Researcher: The target is an RNA polymerase alpha subunit C-terminal domain-containing protein from an unclassified Sporosarcina. The site spans helices and neighbouring loops, and the binder is a nanobody.

Target sequence: MTNHTIIRFDKEKYLQEPIEMLELSVRLTKILKKNDIHTLEDLITKDTFELEGTGPVFRKELEEVIYEIKLEVNK

Starting nanobody: QVQLVESGGGLVQAGGSLRLSCAASGFTVSVWRMEWYRQAPGKEREGVATIDPNGHGTRYADSVKGRFTISRDNAKNTVYLQMNSLKPEDTAVYYCNVKSPLSRLTGASYWGQGTQVTVSA

Predicted structure:
Amino acid sequence: MTNHTIIRFDKEKYLQEPIEMLELSVRLTKILKKNDIHTLEDLITKDTFELEGTGPVFRKELEEVIYEIKLEVNK
Amino acid sequence: QVQLVESGGGLVQAGGSLRLSCAASGFTVSVWRMEWYRQAPGKEREGVATIDPNGHGTRYADSVKGRFTISRDNAKNTVYLQMNSLKPEDTAVYYCNVKSPLSRLTGASYWGQGTQVTVSA
């Protein structure tokens, strides 16, 4: 068998990625940044429940993205 | 700022080889799905190759299987497309692309400006 360097998913690098990679709506992205949420880690660790300017549609968008991030890091 | 810049295209004779590069900035290529697409004159843009975040999964269009190889160099934050045994029908503008987790819901992710590949008979 050949000896290869195994490339593993780097959860810490993934969590430091900018929220722009999530392709959220432009308005939602601005709201998140205004509230000091810039990385995937910020998004899953900070309280986003009562962000000013968010309604049911934005909350659902956030819930879906947060769920996907948590699934990815727990694989 | 998320940015993708393709390079390495050119004119090559059939049977030849080229290696395309997609230099990324503003994000880390190793943790996202990266893809190559191409668009020939008069045709719709089509997927060519895909590489998954952990480097274990690659997929290819049937028309390029066995001839093209997608790879990445994490130190250079760059994705490659090695194209061997080129045919005139491979002539196209080649684009690299990064996908978000929600890309199927929100449309296309980030794209480069493309690099022209021309394969002469």
């Amino acid at each position: 068998m050949t000896n290869h360097t195994i490339i593993r998913f780097d959860k810490e690098k993934y969590l430091q990625e900018p929220i722009e990679m999530l392709e959220l709506s432009v308005r939602l992205t601005k709201i998140l940044k205004k509230n000091d949420i810039h990385t995937l880690e910020d998004l899953i660790t900070k309280d986003t429940f009562e962000l000013e300017g968010t309604g049911p549609v934005f909350r659902k968008e956030l819930e879906e993205v947060i769920y996907e991030i948590k699934l990815e890091v727990n694989k | 700022q998320v940015q993708l810049v393709e390079s390495g295209g050119g004119l090559v004779q059939a049977g030849g080889s080229l290696r395309l590069s997609c230099a990324a900035s503003g994000f880390t290529v190793s943790v996202w799905r990266m893809e190559w697409y191409r668009q020939a004159p008069g045709k719709e843009r089509e997927g060519v190759a895909t590489i998954d975040p952990n480097g274990h999964g690659t997929r290819y269009a049937d028309s390029v299987k066995g001839r093209f190889t997608i790879s990445r160099d994490n130190a250079k934050n760059t994705v490659y497309l090695q194209m061997n045994s080129l045919k005139p029908e491979d002539t196209a503008v080649y684009y690299c692309n990064v996908k978000s987790p929600l890309s199927r819901l929100t449309g296309a992710s980030y794209w480069g400006q493309g690099t022209q590949v021309t394969v002469s008979a």

Modeller: All structures and binding outcomes here are computed predictions, not measurements. Numbering is sequential along each chain, with no antibody scheme. Initially, the binder's CDR1 loop lies against target Tyr14, Glu17 and Met21, CDR2 meets Phe9, and CDR3 reaches Glu20, Met21, Glu23 and Val65.

Researcher: Would p.Asn54Met, in CDR2, make a stronger or weaker predicted binder?

Modeller: Weaker, by prediction. Binder Asn54 rests on target Phe9, while methionine also reaches Arg8 and Asp10. Touching more residues does not help, perhaps because a long nonpolar chain suits those charged neighbours poorly.

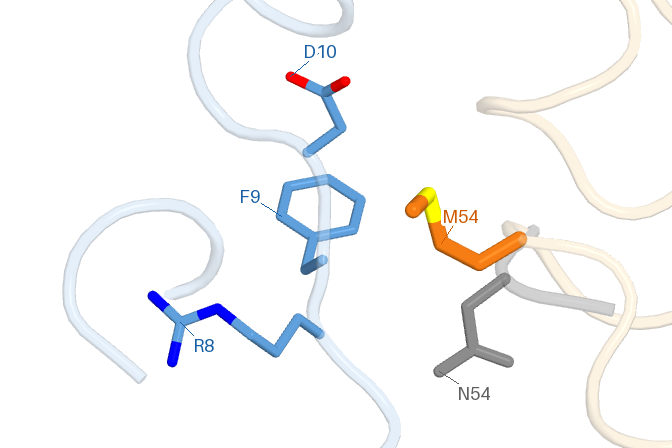
Binder p.Asn54Met, with the old side chain in gray overlaid on the new pose, the new one in orange, and target Arg8, Phe9 and Asp10 in blue. The close-ups each come from a single predicted structure, whose polar contacts are dashed; the text counts only contacts that most of the models share.

Researcher: Relative to the start, is p.Leu102Ile in CDR3 expected to raise or lower binding?

Modeller: Neither; predicted binding is about unchanged. Leucine touches target Val65, and isoleucine adds Leu22 and Glu68. Either hydrophobic shape seems adequate, and leucine stays.

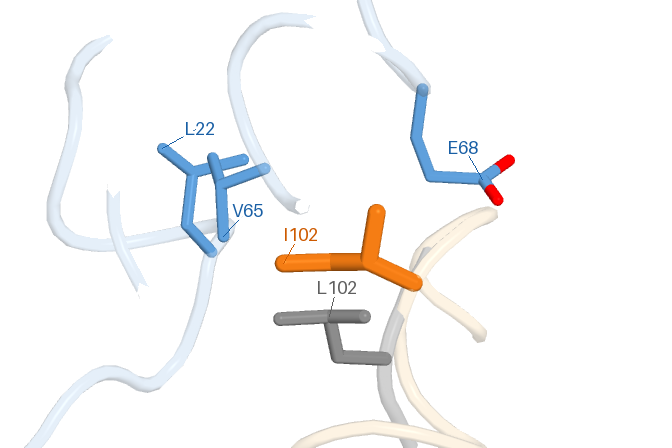
Binder p.Leu102Ile beside target Leu22, Val65 and Glu68.

Researcher: Could p.Thr28Glu in CDR1 boost modelled affinity?

Modeller: No, it is expected to stay level. Glutamate loses threonine's contact with target Lys13 and its side-chain hydrogen bond to Glu17, but lies against Glu17 and preserves the backbone bond, which may matter more. Threonine stays.

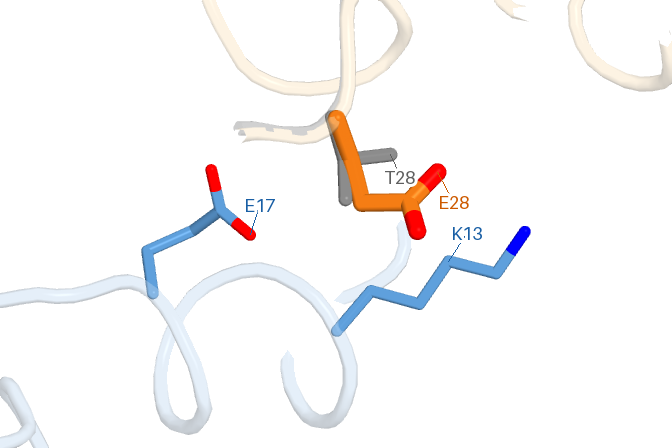
Binder p.Thr28Glu beside target Lys13 and Glu17.

Researcher: With p.Phe27His in CDR1, would you predict a stronger or weaker binder?

Modeller: I would predict a weaker one. Phenylalanine sits against target Met21, whereas histidine hydrogen-bonds to Glu68, with the nanobody docked differently. The nonpolar ring may help hold the original orientation.

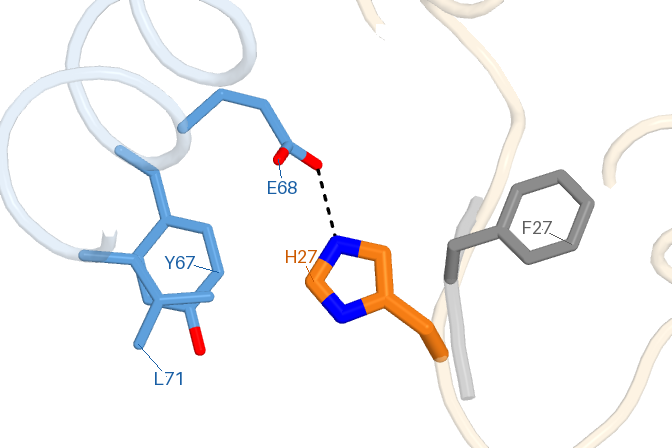
Binder p.Phe27His near target Tyr67, Glu68 and Leu71, with the old binder overlaid on the new pose.

Researcher: This round combines p.Phe27Val, p.Pro53Tyr, p.Leu102Trp and p.Tyr110His, across all three CDRs. Should binding rise or fall?

Modeller: It is predicted to fall. Beforehand, binder Phe27 and Tyr110 touch target Met21, Tyr110 bonds to the Glu20 backbone, Pro53 meets Phe9, and Leu102 meets Val65. The variant cannot be placed reliably, so its contacts are unknown and no single replacement takes the blame.

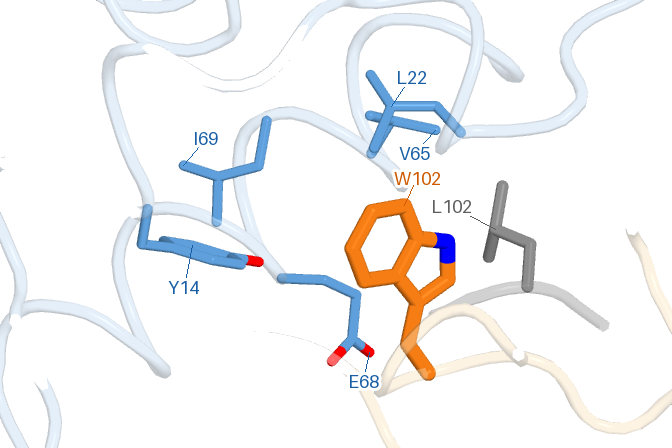
Binder p.Leu102Trp, overlaid on the earlier pose, near target Tyr14, Leu22, Val65, Glu68 and Ile69.

Researcher: Could p.Val31Ile in CDR1 improve predicted binding?

Modeller: No, the model favors valine, which fits against target Phe9, Tyr14 and Glu17. Isoleucine trades Phe9 for Lys13, and binder Pro53 also leaves Phe9. The larger branched side chain may shift how these loops sit.

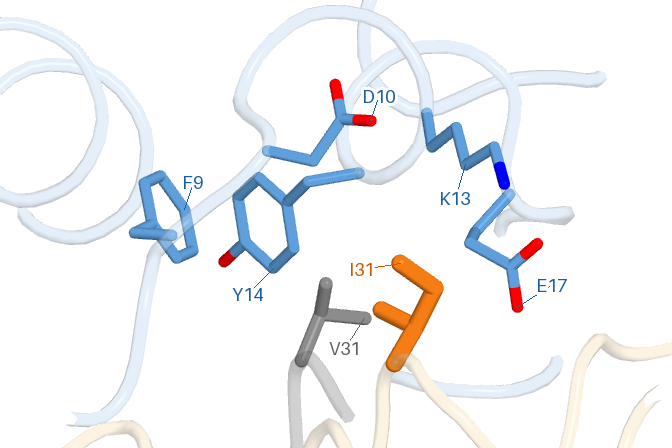
Binder p.Val31Ile among target Phe9, Lys13, Tyr14 and Glu17.

Researcher: Would you expect p.Asn54Ser to bind more strongly or more weakly?

Modeller: Neither; the prediction is comparable. Serine keeps asparagine's contact with target Phe9 and adds a hydrogen bond to its backbone. A small neutral polar residue seems tolerated, but the start remains the current lead.

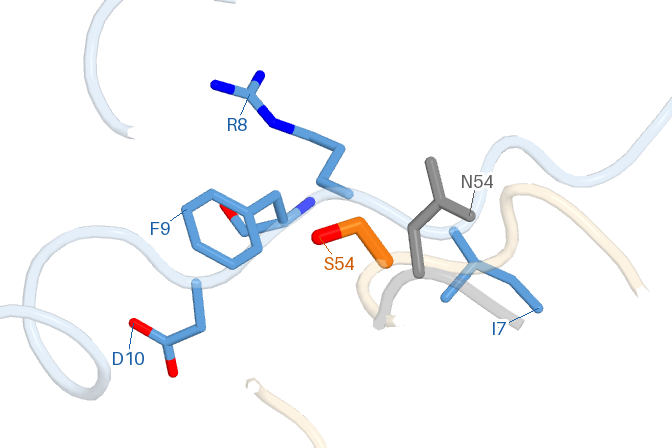
Binder p.Asn54Ser beside target Ile7, Arg8, Phe9 and Asp10.

Researcher: Is p.Pro53Gly, next door in CDR2, expected to raise or lower binding?

Modeller: Lower it, the prediction says. Proline leans on target Phe9, while the glycine variant has no dependable placement. Removing the ring plausibly costs both packing surface and loop rigidity.

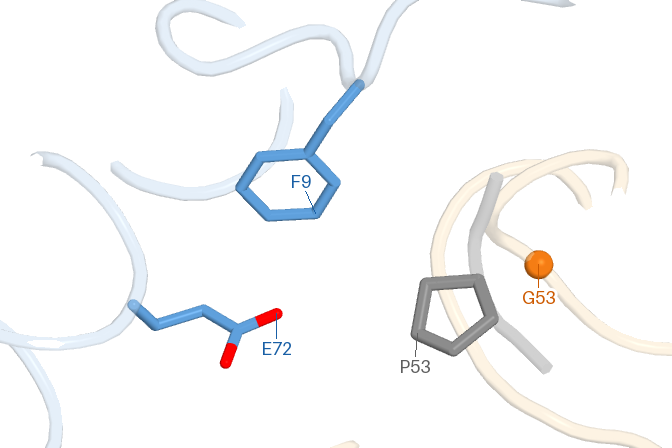
Binder p.Pro53Gly with target Phe9 and Glu72.

Researcher: Could p.Arg104Ser in CDR3 boost computed affinity?

Modeller: Yes, a gain is predicted, and this becomes the current lead. Neither residue touches the target consistently, although binder Tyr110 gains packing and a backbone hydrogen bond with target Glu23. The effect looks indirect: removing a bulky side chain may let CDR3 settle differently.

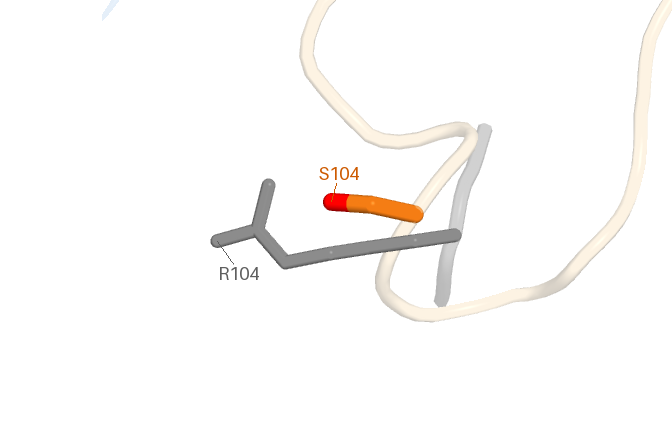
Binder p.Arg104Ser, with no target residue near enough to draw.

Researcher: Add p.Ser109Gly, also in CDR3. Stronger or weaker in the model?

Modeller: Stronger in the model, so it is carried forward. Both residues bond to target Glu23 through their backbone, and binder Tyr110 loses its own backbone bond there. The contacts do not explain the gain, though glycine may adopt the local backbone shape more easily.

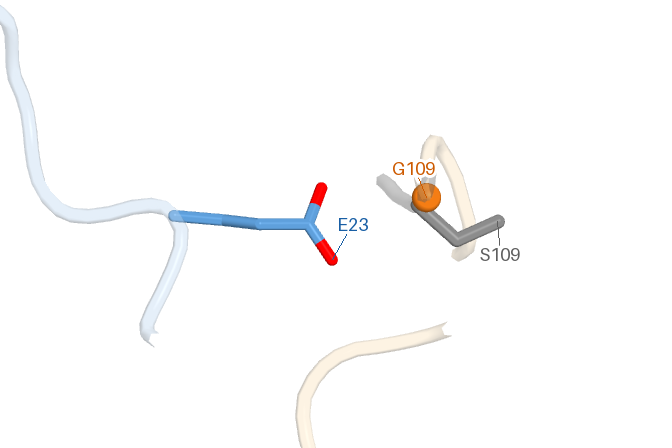
Binder p.Ser109Gly beside target Glu23.

Researcher: Against the current lead, should p.Ser100Met in CDR3 raise or lower binding?

Modeller: It is expected to lower it. Serine touches target Leu22 and Glu23, making a backbone hydrogen bond to the latter. Methionine touches Met21 and Glu23 without that bond, so its bulk may displace the backbone.

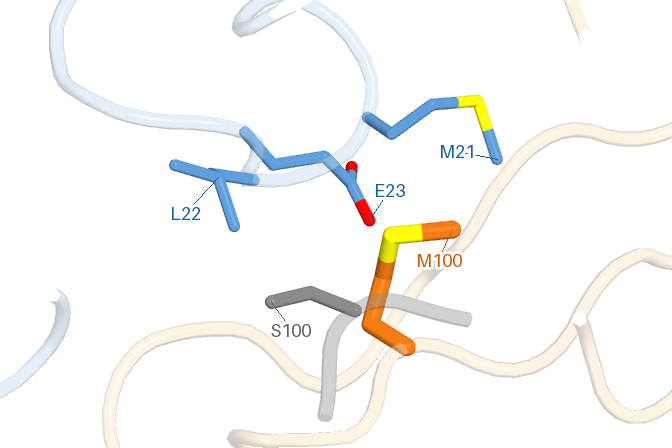
Binder p.Ser100Met beside target Met21, Leu22 and Glu23.

Researcher: Could p.Val31Asn strengthen predicted binding?

Modeller: No, predicted binding drops sharply. In the current lead, valine contacts target Lys13, Tyr14 and Glu17. Asparagine gains a hydrogen bond to Glu17 but loses Lys13, while binder Pro53 and His56 leave target Phe9 and Ile7. Burying an amide costs it its water partners, and one new bond may not compensate.

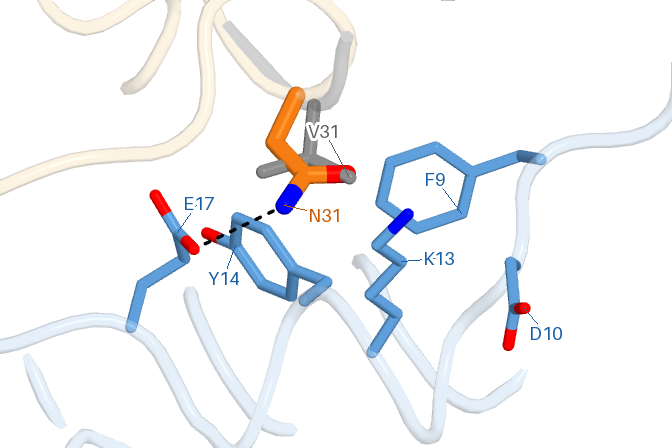
Binder p.Val31Asn among target Phe9, Lys13, Tyr14 and Glu17.

Researcher: This round makes p.Val31Met, p.Asp52Glu, p.Ser103Ala and p.Leu105Val together. Is the predicted binder stronger or weaker?

Modeller: Stronger, by prediction, and all four enter the current lead. Binder Met31 keeps valine's contacts with target Lys13, Tyr14 and Glu17. In CDR2, position 52 has no stable contact before or after, and Pro53 leaves target Phe9. In CDR3, Ala103 gains a backbone hydrogen bond to target Glu68, where serine had no lasting contact, and Val105 touches Glu23 as well as Leu22. Closer CDR3 engagement may contribute, but no replacement is isolated.

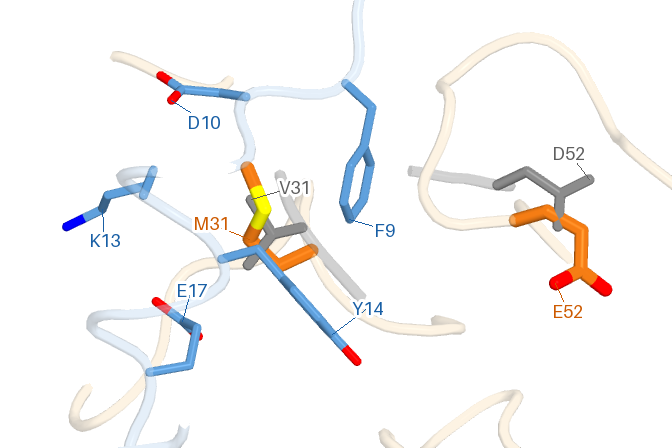
Binder p.Val31Met and p.Asp52Glu with target Phe9, Lys13, Tyr14 and Glu17.

Researcher: Would p.Ala108Gly in CDR3 be expected to raise or lower binding?

Modeller: Neither; computed binding is similar, so alanine stays. Both residues only graze target Glu23, suggesting the methyl group matters little. Binder Met31 also picks up target Phe9, without evident benefit.

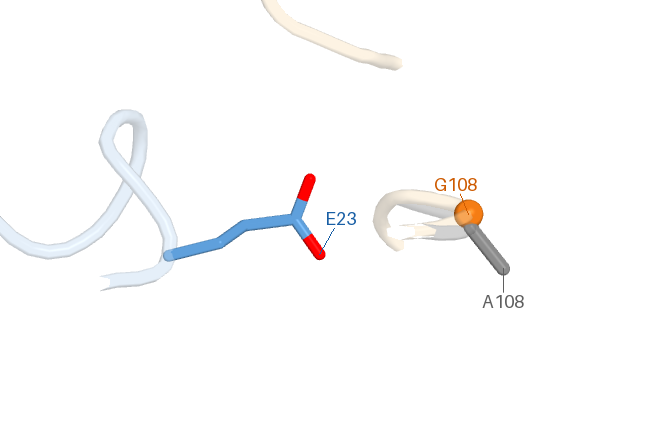
Binder p.Ala108Gly near target Glu23.

Researcher: Could p.Asn54Asp boost modelled affinity?

Modeller: No, a reduction is predicted. Binder Asn54 now has no persistent contact, and aspartate only brushes target Ile7 and Phe9. Binder Met31 and Pro53 gain Phe9, and Ser100 bonds to the target's Leu22 backbone, but Val105 loses Leu22. These mixed changes give no clear explanation; extra negative charge may suit this acidic site poorly.

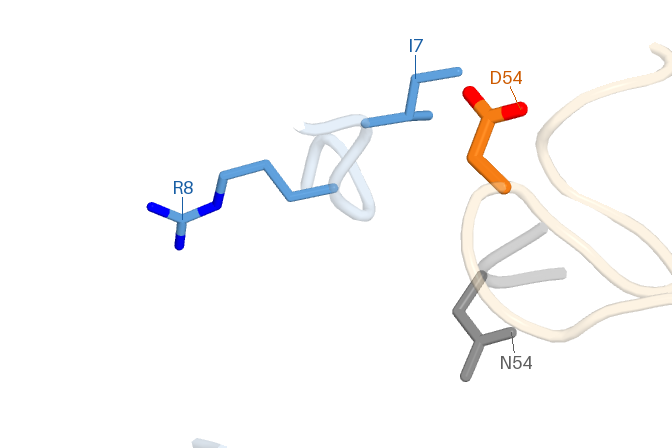
Binder p.Asn54Asp near target Ile7 and Arg8.

Researcher: With p.Thr28Asn, p.Met31Val, p.Val105Phe and p.Ala108Gly together, would you predict stronger or weaker binding?

Modeller: Weaker is the prediction. Binder Asn28 retains the bonds to target Glu17 but loses the one threonine now makes to Lys13. Binder Val31 and Gly108 keep their predecessors' contacts, while Phe105 holds target Glu23 and loses Leu22. Elsewhere, binder Ser104 leaves target Glu64 and Pro53 regains Phe9. The large ring may disturb CDR3, but this round cannot separate the causes.

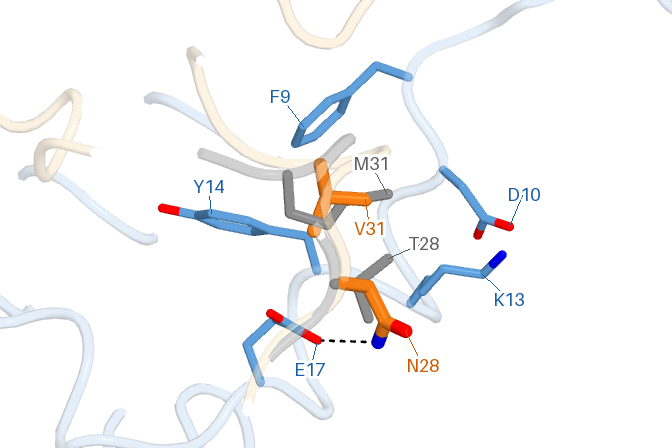
Binder p.Met31Val and p.Thr28Asn with target Phe9, Lys13, Tyr14 and Glu17.

Researcher: Which design comes out best overall?

Modeller: The one carrying p.Val31Met, p.Asp52Glu, p.Ser103Ala, p.Arg104Ser, p.Leu105Val and p.Ser109Gly. It is predicted to bind far better than the start, with a confidently modelled interface.

Its sequence: QVQLVESGGGLVQAGGSLRLSCAASGFTVSMWRMEWYRQAPGKEREGVATIEPNGHGTRYADSVKGRFTISRDNAKNTVYLQMNSLKPEDTAVYYCNVKSPLASVTGAGYWGQGTQVTVSA

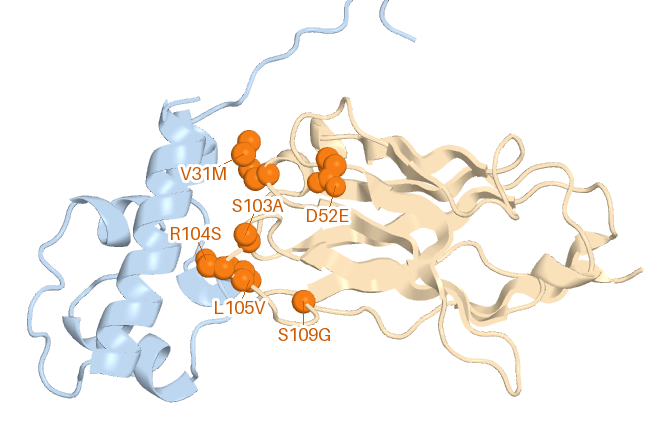
The final complex, with the target pale blue, the binder pale orange, and side chains that differ from the start as orange spheres.

Researcher: What does this target want from a binder?

Modeller: The predictions favor nonpolar and aromatic cover over target Met21, supplied by binder Val2, Phe27, Trp32, Val98 and Tyr110. Of these, only position 27 is probed alone. Binder Thr28 and Trp32 hydrogen-bond to target Glu17, while position 31 suits valine or, in the best combination, methionine against Tyr14.

In CDR3, they favor small residues, particularly Ser104 and Gly109. In the final model, the backbones of binder Ala103 and Ser104 bond to target Glu68, as does the serine side chain. Binder Gly109 bonds to target Glu23, and Val105 covers Leu22.

They disfavor histidine at binder position 27, isoleucine and especially asparagine at 31, glycine at 53, methionine or aspartate at 54, and methionine at 100. An added contact or hydrogen bond is not, by itself, a reliable sign of better predicted binding.